The target was a DUF1488 domain-containing protein from Alphaproteobacteria.

Target sequence: MIDFPNHSRSYDQTRRAVRFWGHDSAIEASFFIDEGALMRIQPGVHATESGLLNAFDCNRDLICATAARKYVRGSRGSYDLLAGDF

Starting nanobody, numbered sequentially along the chain: QVQLVETGGGLVQPGGSLRLSCTASGFTFSRSRMHWVRQAPGKGLEWLSGIHENGGDPFYADSVKGRFTISRDNAKNTLYLQMNSLQPDDTAVYFCAKSNDSYDENEFAYWGQGTQVTVSS

Predicted starting complex, target first:
């Protein structure tokens, strides 16, 4: 079962997305939530680095729960969370 | 060539403490997330703790939270694990690991021989 003990996140300017990490046994998986998904979760969020990071922080529990539902052990090293996932 | 060399293991009584060190070479240590992982006899690998490039925001598995402290010294290319309140169940080989830079890979870069920690009366 994947868990999210790493509470950090970073903004990826190329992807226009917030990156965060999950851990499943000795596996580290990366997750990217794009600005479209963050705007769906928190309408009116500014599409800036600080605005998107804030929207992530305010909605972390929902975002991590969604990430856990998309995660498949051994399938991929990274996952994208898009507006359609919320 | 990535090299990770763990030291500081040994025999300790229950309730005791040890400090592990991991000296890194062959990559830019200060740009890598680093982790500690262990393997108990006859068991699979267990992730214990990680730390970001700048030494901030360390994070832990529930099994060691409050007892173990990860830290790093980027000037010395060294990762540390302070282990307190050790119990027999902490008996294992301890490895340091480097995060994979590739998004297509989900396994740690794992190069050390490990250091044995034995907790026994």
């Amino acid at each position: 079962m994947i868990d999210f003990p790493n509470h950090s996140r970073s903004y990826d300017q190329t992807r226009r997305a917030v990156r965060f990490w999950g851990h499943d046994s000795a596996i580290e998986a990366s997750f990217f939530i794009d600005e479209g998904a963050l705007m769906r979760i928190q309408p009116g969020v500014h599409a800036t680095e600080s605005g998107l990071l804030n929207a992530f922080d305010c909605n972390r529990d929902l975002i991590c729960a969604t990430a856990a539902r998309k995660y498949v052990r051994g399938s991929r090293g990274s996952y994208d969370l898009l507006a359609g996932d919320f | 060539q990535v090299q990770l060399v763990e030291t500081g293991g040994g025999l300790v009584q229950p309730g005791g403490s040890l400090r592990l060190s991991c000296t890194a070479s062959g990559f830019t240590f200060s740009r890598s997330r680093m982790h500690w992982v262990r393997q108990a006899p006859g068991k699979g690998l267990e992730w214990l703790s990680g730390i970001h490039e700048n030494g901030g925001d360390p994070f832990y598995a529930d099994s060691v939270k409050g007892r173990f402290t990860i830290s790093r010294d980027n000037a010395k290319n060294t990762l540390y694990l302070q282990m307190n309140s050790l119990q027999p169940d902490d008996t294992a080989v301890y490895f340091c690991a480097k995060s994979n830079d590739s998004y297509d890979e989900n396994e740690f870069a794992y190069w050390g021989q490990g250091t044995q920690v034995t907790v026994s009366s």

Every structure and every judgement of binding here came from prediction, not measurement.

The first variant, E107G, left predicted affinity essentially unchanged. In the binder's CDR3, Glu107 had made no steady contact, and glycine only grazed target Ala26, Ile27 and Glu28. Elsewhere, binder His52 lost its hydrogen bond to target Ser8. The glutamate appeared dispensable, and the starting design remained the running best.

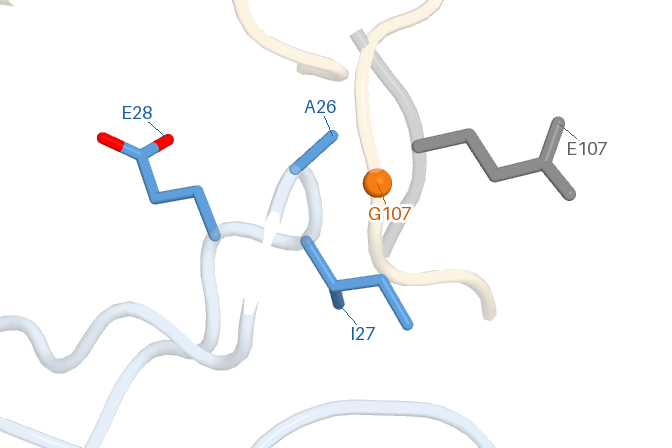
E107G beside target Ala26, Ile27 and Glu28, with the old side chain in gray, the new residue in orange and the target in blue. In every panel, a dashed line is a polar contact in that particular model; the description keeps to bonds found in a majority of the models.

With H52N/D104Y/E107G, predicted affinity increased. In CDR2, Asn52 kept histidine's hydrogen bonds to target Asn6 and Ser8 while giving up its packing against them and Trp21. In CDR3, Tyr104 formed a backbone hydrogen bond with target Gly77, which aspartate had only brushed, and Gly107 paired likewise with target Glu28. Binder Glu105 also gained a salt bridge to target Arg76, and binder Asp62 no longer lay near the like-charged target Asp3. Better backbone pairing may have helped, but no replacement could be credited alone. All three were carried forward.

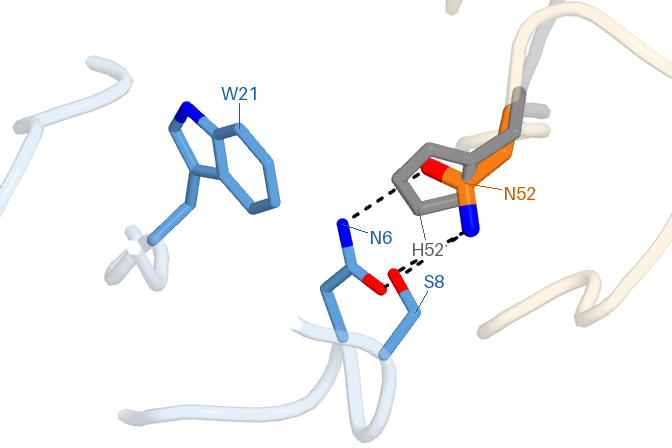
H52N with target Asn6, Ser8 and Trp21.

D57N/F59S, in CDR2, decreased predicted affinity and was discarded. Binder Phe59 had lain against target Pro5, Asn6 and His23, whereas serine reached only Asn6. Asn57 packed against target Ser8, which aspartate had scarcely met, and the binder's salt bridge to Arg76 disappeared. Losing the ring was a plausible cause, since aromatic faces pack well against proline and histidine, although the paired replacement left this uncertain.

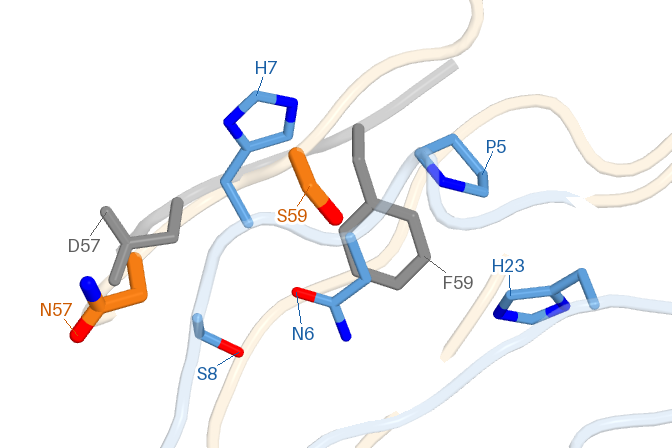
D57N/F59S with target Pro5, Asn6, His7, Ser8 and His23.

F59L on its own brought a large decrease in predicted affinity. The binder could no longer be placed reliably, so no contacts could be assigned to leucine. Because leucine is hydrophobic but branched, the result suggested that the target patch of Pro5, Asn6 and His23 favored the broad, flat face of phenylalanine.

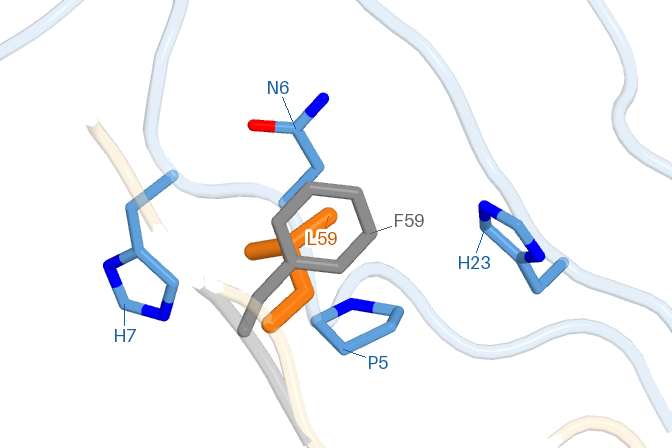
F59L laid onto the earlier design's pose, with target Pro5, Asn6, His7 and His23.

For N52W/G107N, predicted affinity decreased, and the modelled pose was uncertain. Binder Asn52 had hydrogen-bonded to target Asn6 and Ser8, and Gly107 to the backbone of target Glu28. Both replacements added bulk where the chains came close, so crowding was possible at either site. Neither was kept.

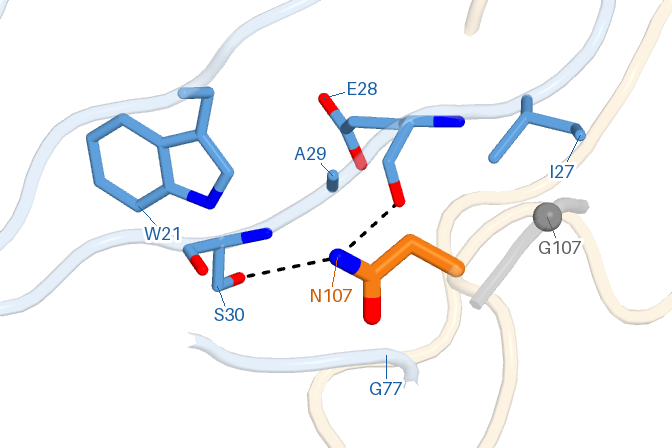
G107N among target Trp21, Ile27, Glu28, Ala29, Ser30 and Gly77.

Y104E made little difference to predicted affinity, and the running best stood. Glutamate lost tyrosine's backbone hydrogen bond to target Gly77 and only skimmed that residue and Arg76, forming no salt bridge despite its complementary charge. Binder Glu105 lost its own bridge to Arg76, while binder Asn106 acquired packing and a backbone-directed hydrogen bond there. The loop seemed to exchange contacts of similar worth.

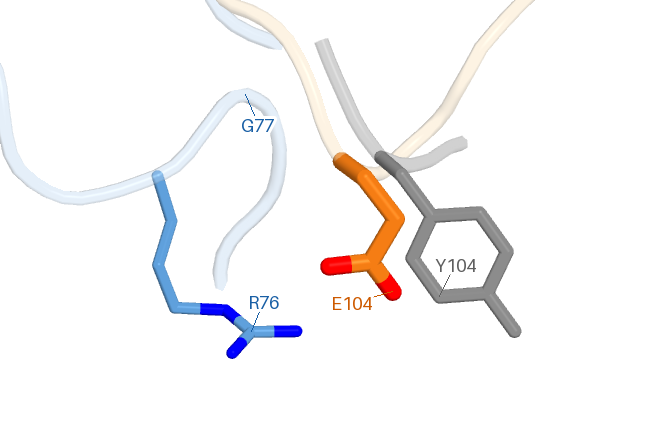
Y104E beside target Arg76 and Gly77.

Predicted affinity also held steady with Y103A. In CDR3, Tyr103 had packed against target Arg15, Phe32 and Ser78 and hydrogen-bonded to Arg15 and Ser78. Alanine gave up Arg15 but retained the Phe32 contact and the backbone pairing with Ser78, implying that the ring added little net benefit. With nothing gained, tyrosine stayed.

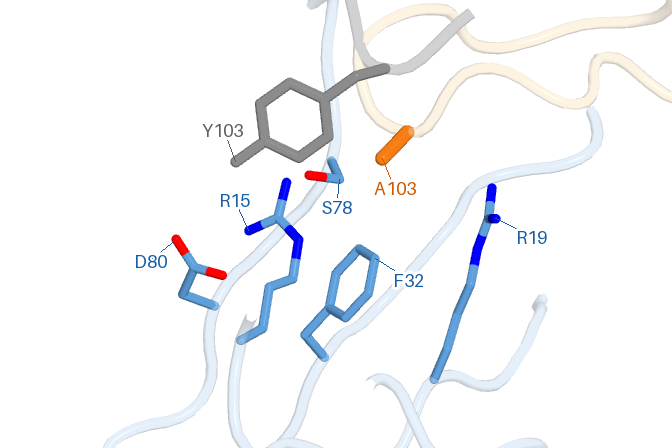
Y103A with target Arg15, Arg19, Phe32, Ser78 and Asp80.

Y104T left predicted affinity about level with the running best and was not adopted. Threonine made only glancing contact with target Gly77 in place of the backbone hydrogen bond. Neighboring binder Tyr103 gained a hydrogen bond to target Asp12 and stopped packing against Ser78. As with glutamate, neither the ring at position 104 nor its backbone bond appeared essential.

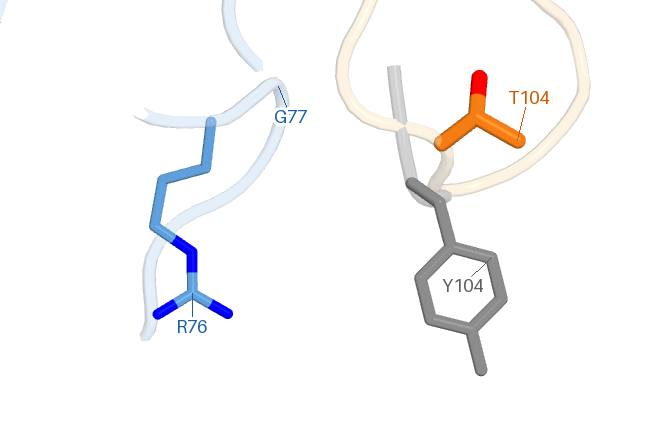
Y104T beside target Arg76 and Gly77.

F59D/Y103D decreased predicted affinity sharply and gave no dependable pose. Small, charged side chains replaced the binder rings that had met target Pro5, Asn6 and His23 at one site and Arg15, Phe32 and Ser78 at the other. The earlier single replacements made Phe59 the likelier loss, though a cost of burying aspartate near target Phe32 could not be excluded.

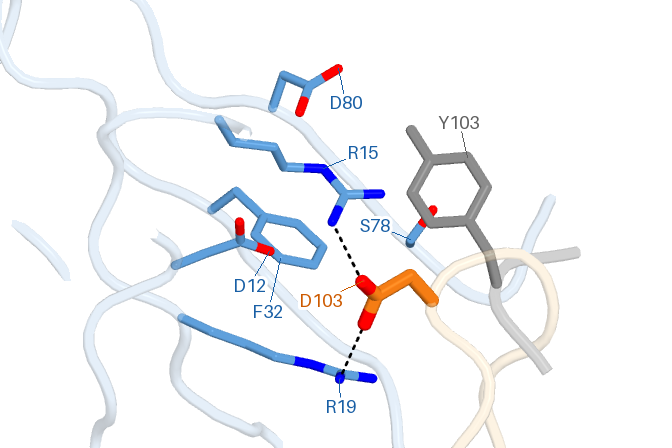
Y103D among target Asp12, Arg15, Arg19, Phe32, Ser78 and Asp80.

Y103P produced no appreciable change in predicted affinity and was set aside. Proline, which lacks an amide hydrogen, lost the backbone-to-backbone pairing with target Ser78, yet its backbone still accepted a hydrogen bond from that residue and it still packed against Phe32. Binder Tyr104 took over hydrogen bonding to target Arg15, while the salt bridge to Arg76 was lost. Modest nonpolar contact again seemed sufficient at position 103.

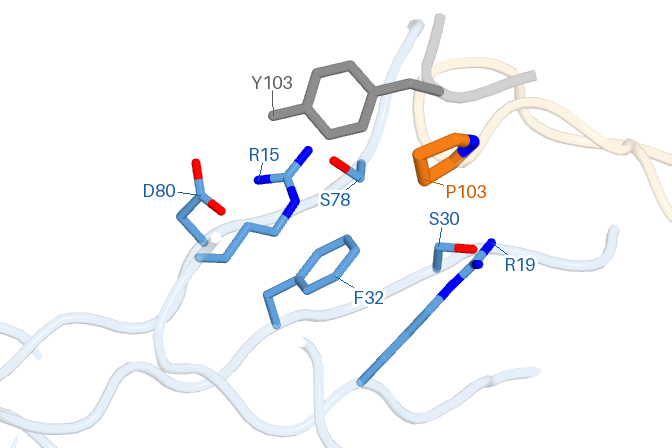
Y103P with target Arg15, Arg19, Ser30, Phe32, Ser78 and Asp80.

F59I caused a steep decrease in predicted affinity. Like leucine, isoleucine left the binder without a trustworthy placement. This reinforced the inference that an aliphatic side chain could not reproduce the fit of phenylalanine against target Pro5, Asn6 and His23.

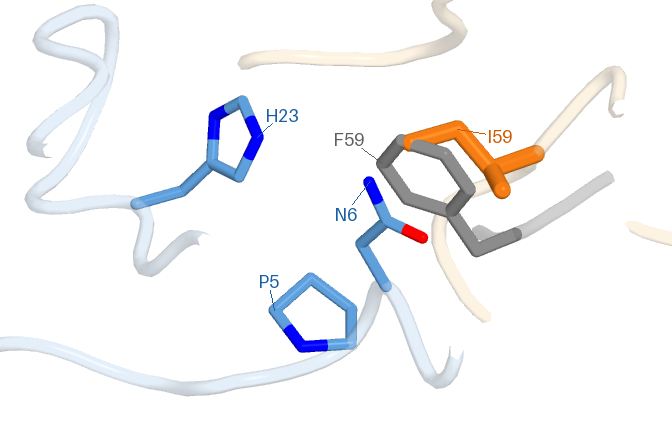
F59I with target Pro5, Asn6 and His23.

With G107S, predicted affinity stayed much the same. Serine lost glycine's backbone bond to target Glu28 and lightly touched Ala26 and Ile27. The bond from binder Tyr104 to target Gly77 and the salt bridge to Arg76 also vanished, but binder Tyr103 and Asn106 gained hydrogen bonds to that arginine, perhaps in compensation. Glycine was retained.

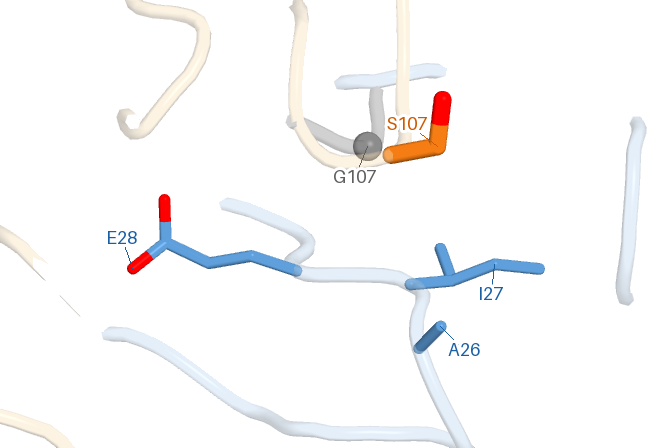
G107S beside target Ala26, Ile27 and Glu28.

D57H/F59R greatly decreased predicted affinity, and its contacts could not be established. Binder Asp57 had only brushed target Ser8, whereas Phe59 had covered Pro5, Asn6 and His23. Exchanging that ring for a flexible, charged chain probably did the damage, in keeping with the other variants at position 59, but the histidine's share was unknown.

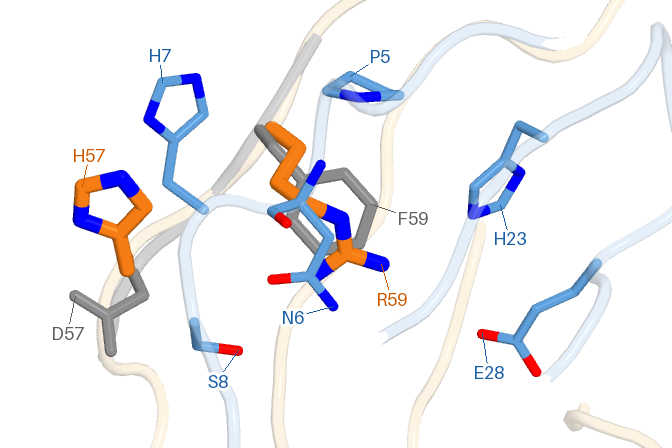
D57H/F59R laid onto the earlier design's pose, with target Pro5, Asn6, His7, Ser8, His23 and Glu28.

For N52Y/Y103F/N106D, the decrease in predicted affinity was again large, and no reliable pose emerged. Tyrosine put a bulky ring where binder Asn52 had bonded to target Asn6 and Ser8, and phenylalanine removed the hydroxyl of binder Tyr103. Aspartate introduced a charge and removed a hydrogen-bond donor where binder Asn106 had met target Ala29 and the backbone of Ser75 and Gly77. Since position 103 had tolerated alanine and proline, suspicion fell on the other two replacements.

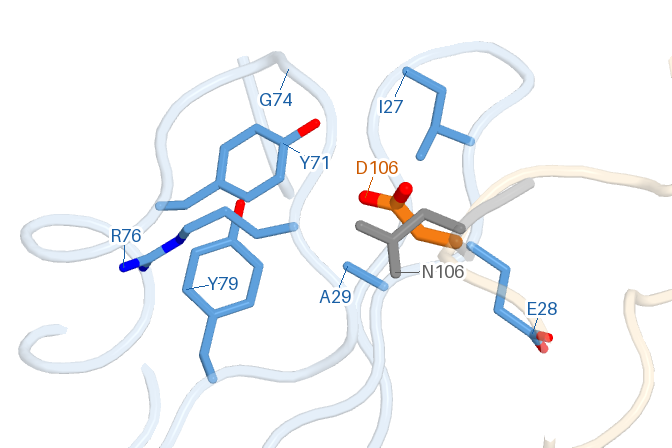
N106D among target Ile27, Glu28, Ala29, Tyr71, Gly74, Arg76 and Tyr79.

E53P/F108I greatly increased predicted affinity and became the running best. Neither glutamate nor proline at CDR2 position 53 made steady contact. In CDR3, Phe108 had packed against target His23, Ala26 and Glu28, and isoleucine kept only Glu28. Binder Asp101 now packed against target Arg19 and hydrogen-bonded to it through its own backbone, although it also approached the like-charged Glu28. Binder Arg33 was no longer close to Arg19, which may have eased repulsion. Proline might have stiffened CDR2, or isoleucine might have let CDR3 settle differently, but their effects were not separated.

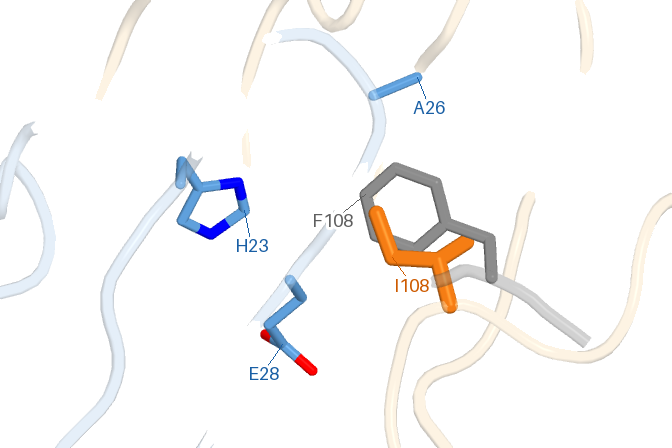
F108I with target His23, Ala26 and Glu28.

N52R led to a large decrease in predicted affinity and was rejected. Arginine lost asparagine's hydrogen bonds to target Asn6 and Ser8, hardly reaching the latter. The binder shifted on the target, and its Asn106 lost hydrogen bonds to target Gly77 and Ser78. A site that had accommodated histidine and asparagine apparently did not suit a long, charged side chain.

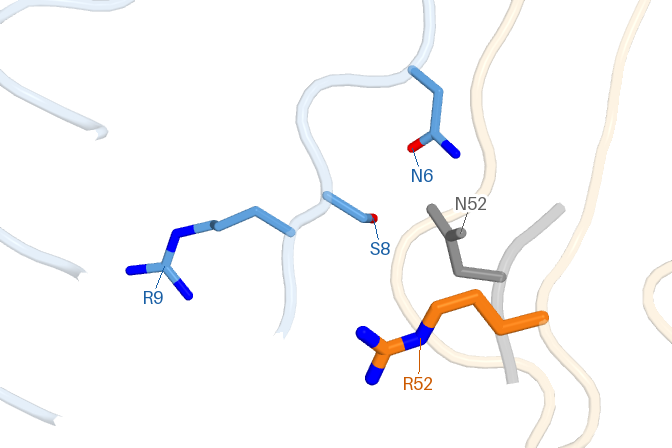
N52R with target Asn6, Ser8 and Arg9.

Predicted affinity increased with R31K, which was carried forward. Neither arginine nor lysine at this CDR1 position touched the target steadily, and the charge was conserved. Elsewhere, binder Leu45 gained packing against target Ala26. Binder Asn106 traded its hydrogen bonds to target Gly77 and Ser78 for one to the Ala26 backbone and packing against Ile27. These indirect changes did not clearly explain the gain.

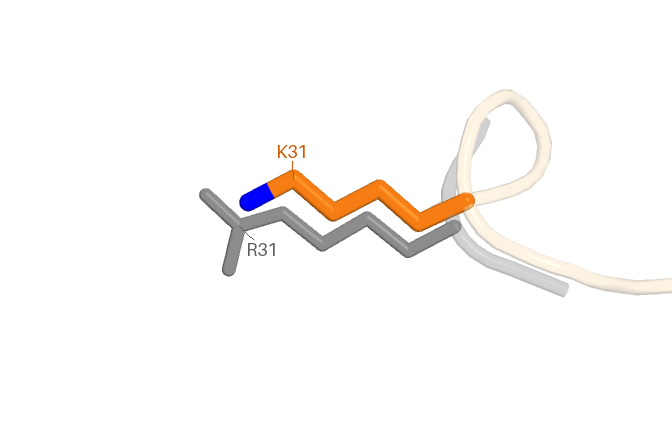
R31K, with no target residue close enough to be drawn.

The best design overall combined R31K/H52N/E53P/D104Y/E107G/F108I, with a confidently modelled interface and a large increase in predicted affinity over the start.

Final sequence: QVQLVETGGGLVQPGGSLRLSCTASGFTFSKSRMHWVRQAPGKGLEWLSGINPNGGDPFYADSVKGRFTISRDNAKNTLYLQMNSLQPDDTAVYFCAKSNDSYYENGIAYWGQGTQVTVSS

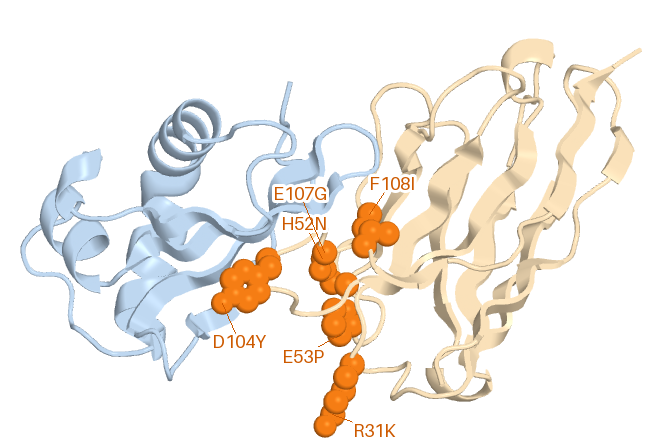
The final complex, with the target in pale blue, the binder in pale orange and the side chains that differ from the start as orange spheres.

The predictions most clearly favored two features of the binder's CDR2: a flat aromatic ring at position 59 against target Pro5, Asn6 and His23, and a compact hydrogen-bonding side chain at 52 facing target Asn6 and Ser8. In the final model, target Glu28 formed another focus, held by a salt bridge from binder Arg33, hydrogen bonds from His35, Ser99, Asn106 and the Gly107 backbone, and packing from Ile108. Framework Trp47 rested against target Pro5 and His23, and framework Leu45 against target Ala26, though neither was varied.

The binder's CDR3 was more forgiving. Tyrosine, alanine or proline served at 103 against target Phe32, tyrosine, glutamate or threonine at 104, and glycine or serine at 107. Pro53 and Ile108 were favored as a pair, and Lys31 for reasons that remained unclear. The predictions argued against giving up Phe59, even for leucine or isoleucine, and against arginine at 52. Large rings at 52, aspartate at 103 or 106 and asparagine at 107 also warranted caution, although each was tried only alongside other replacements.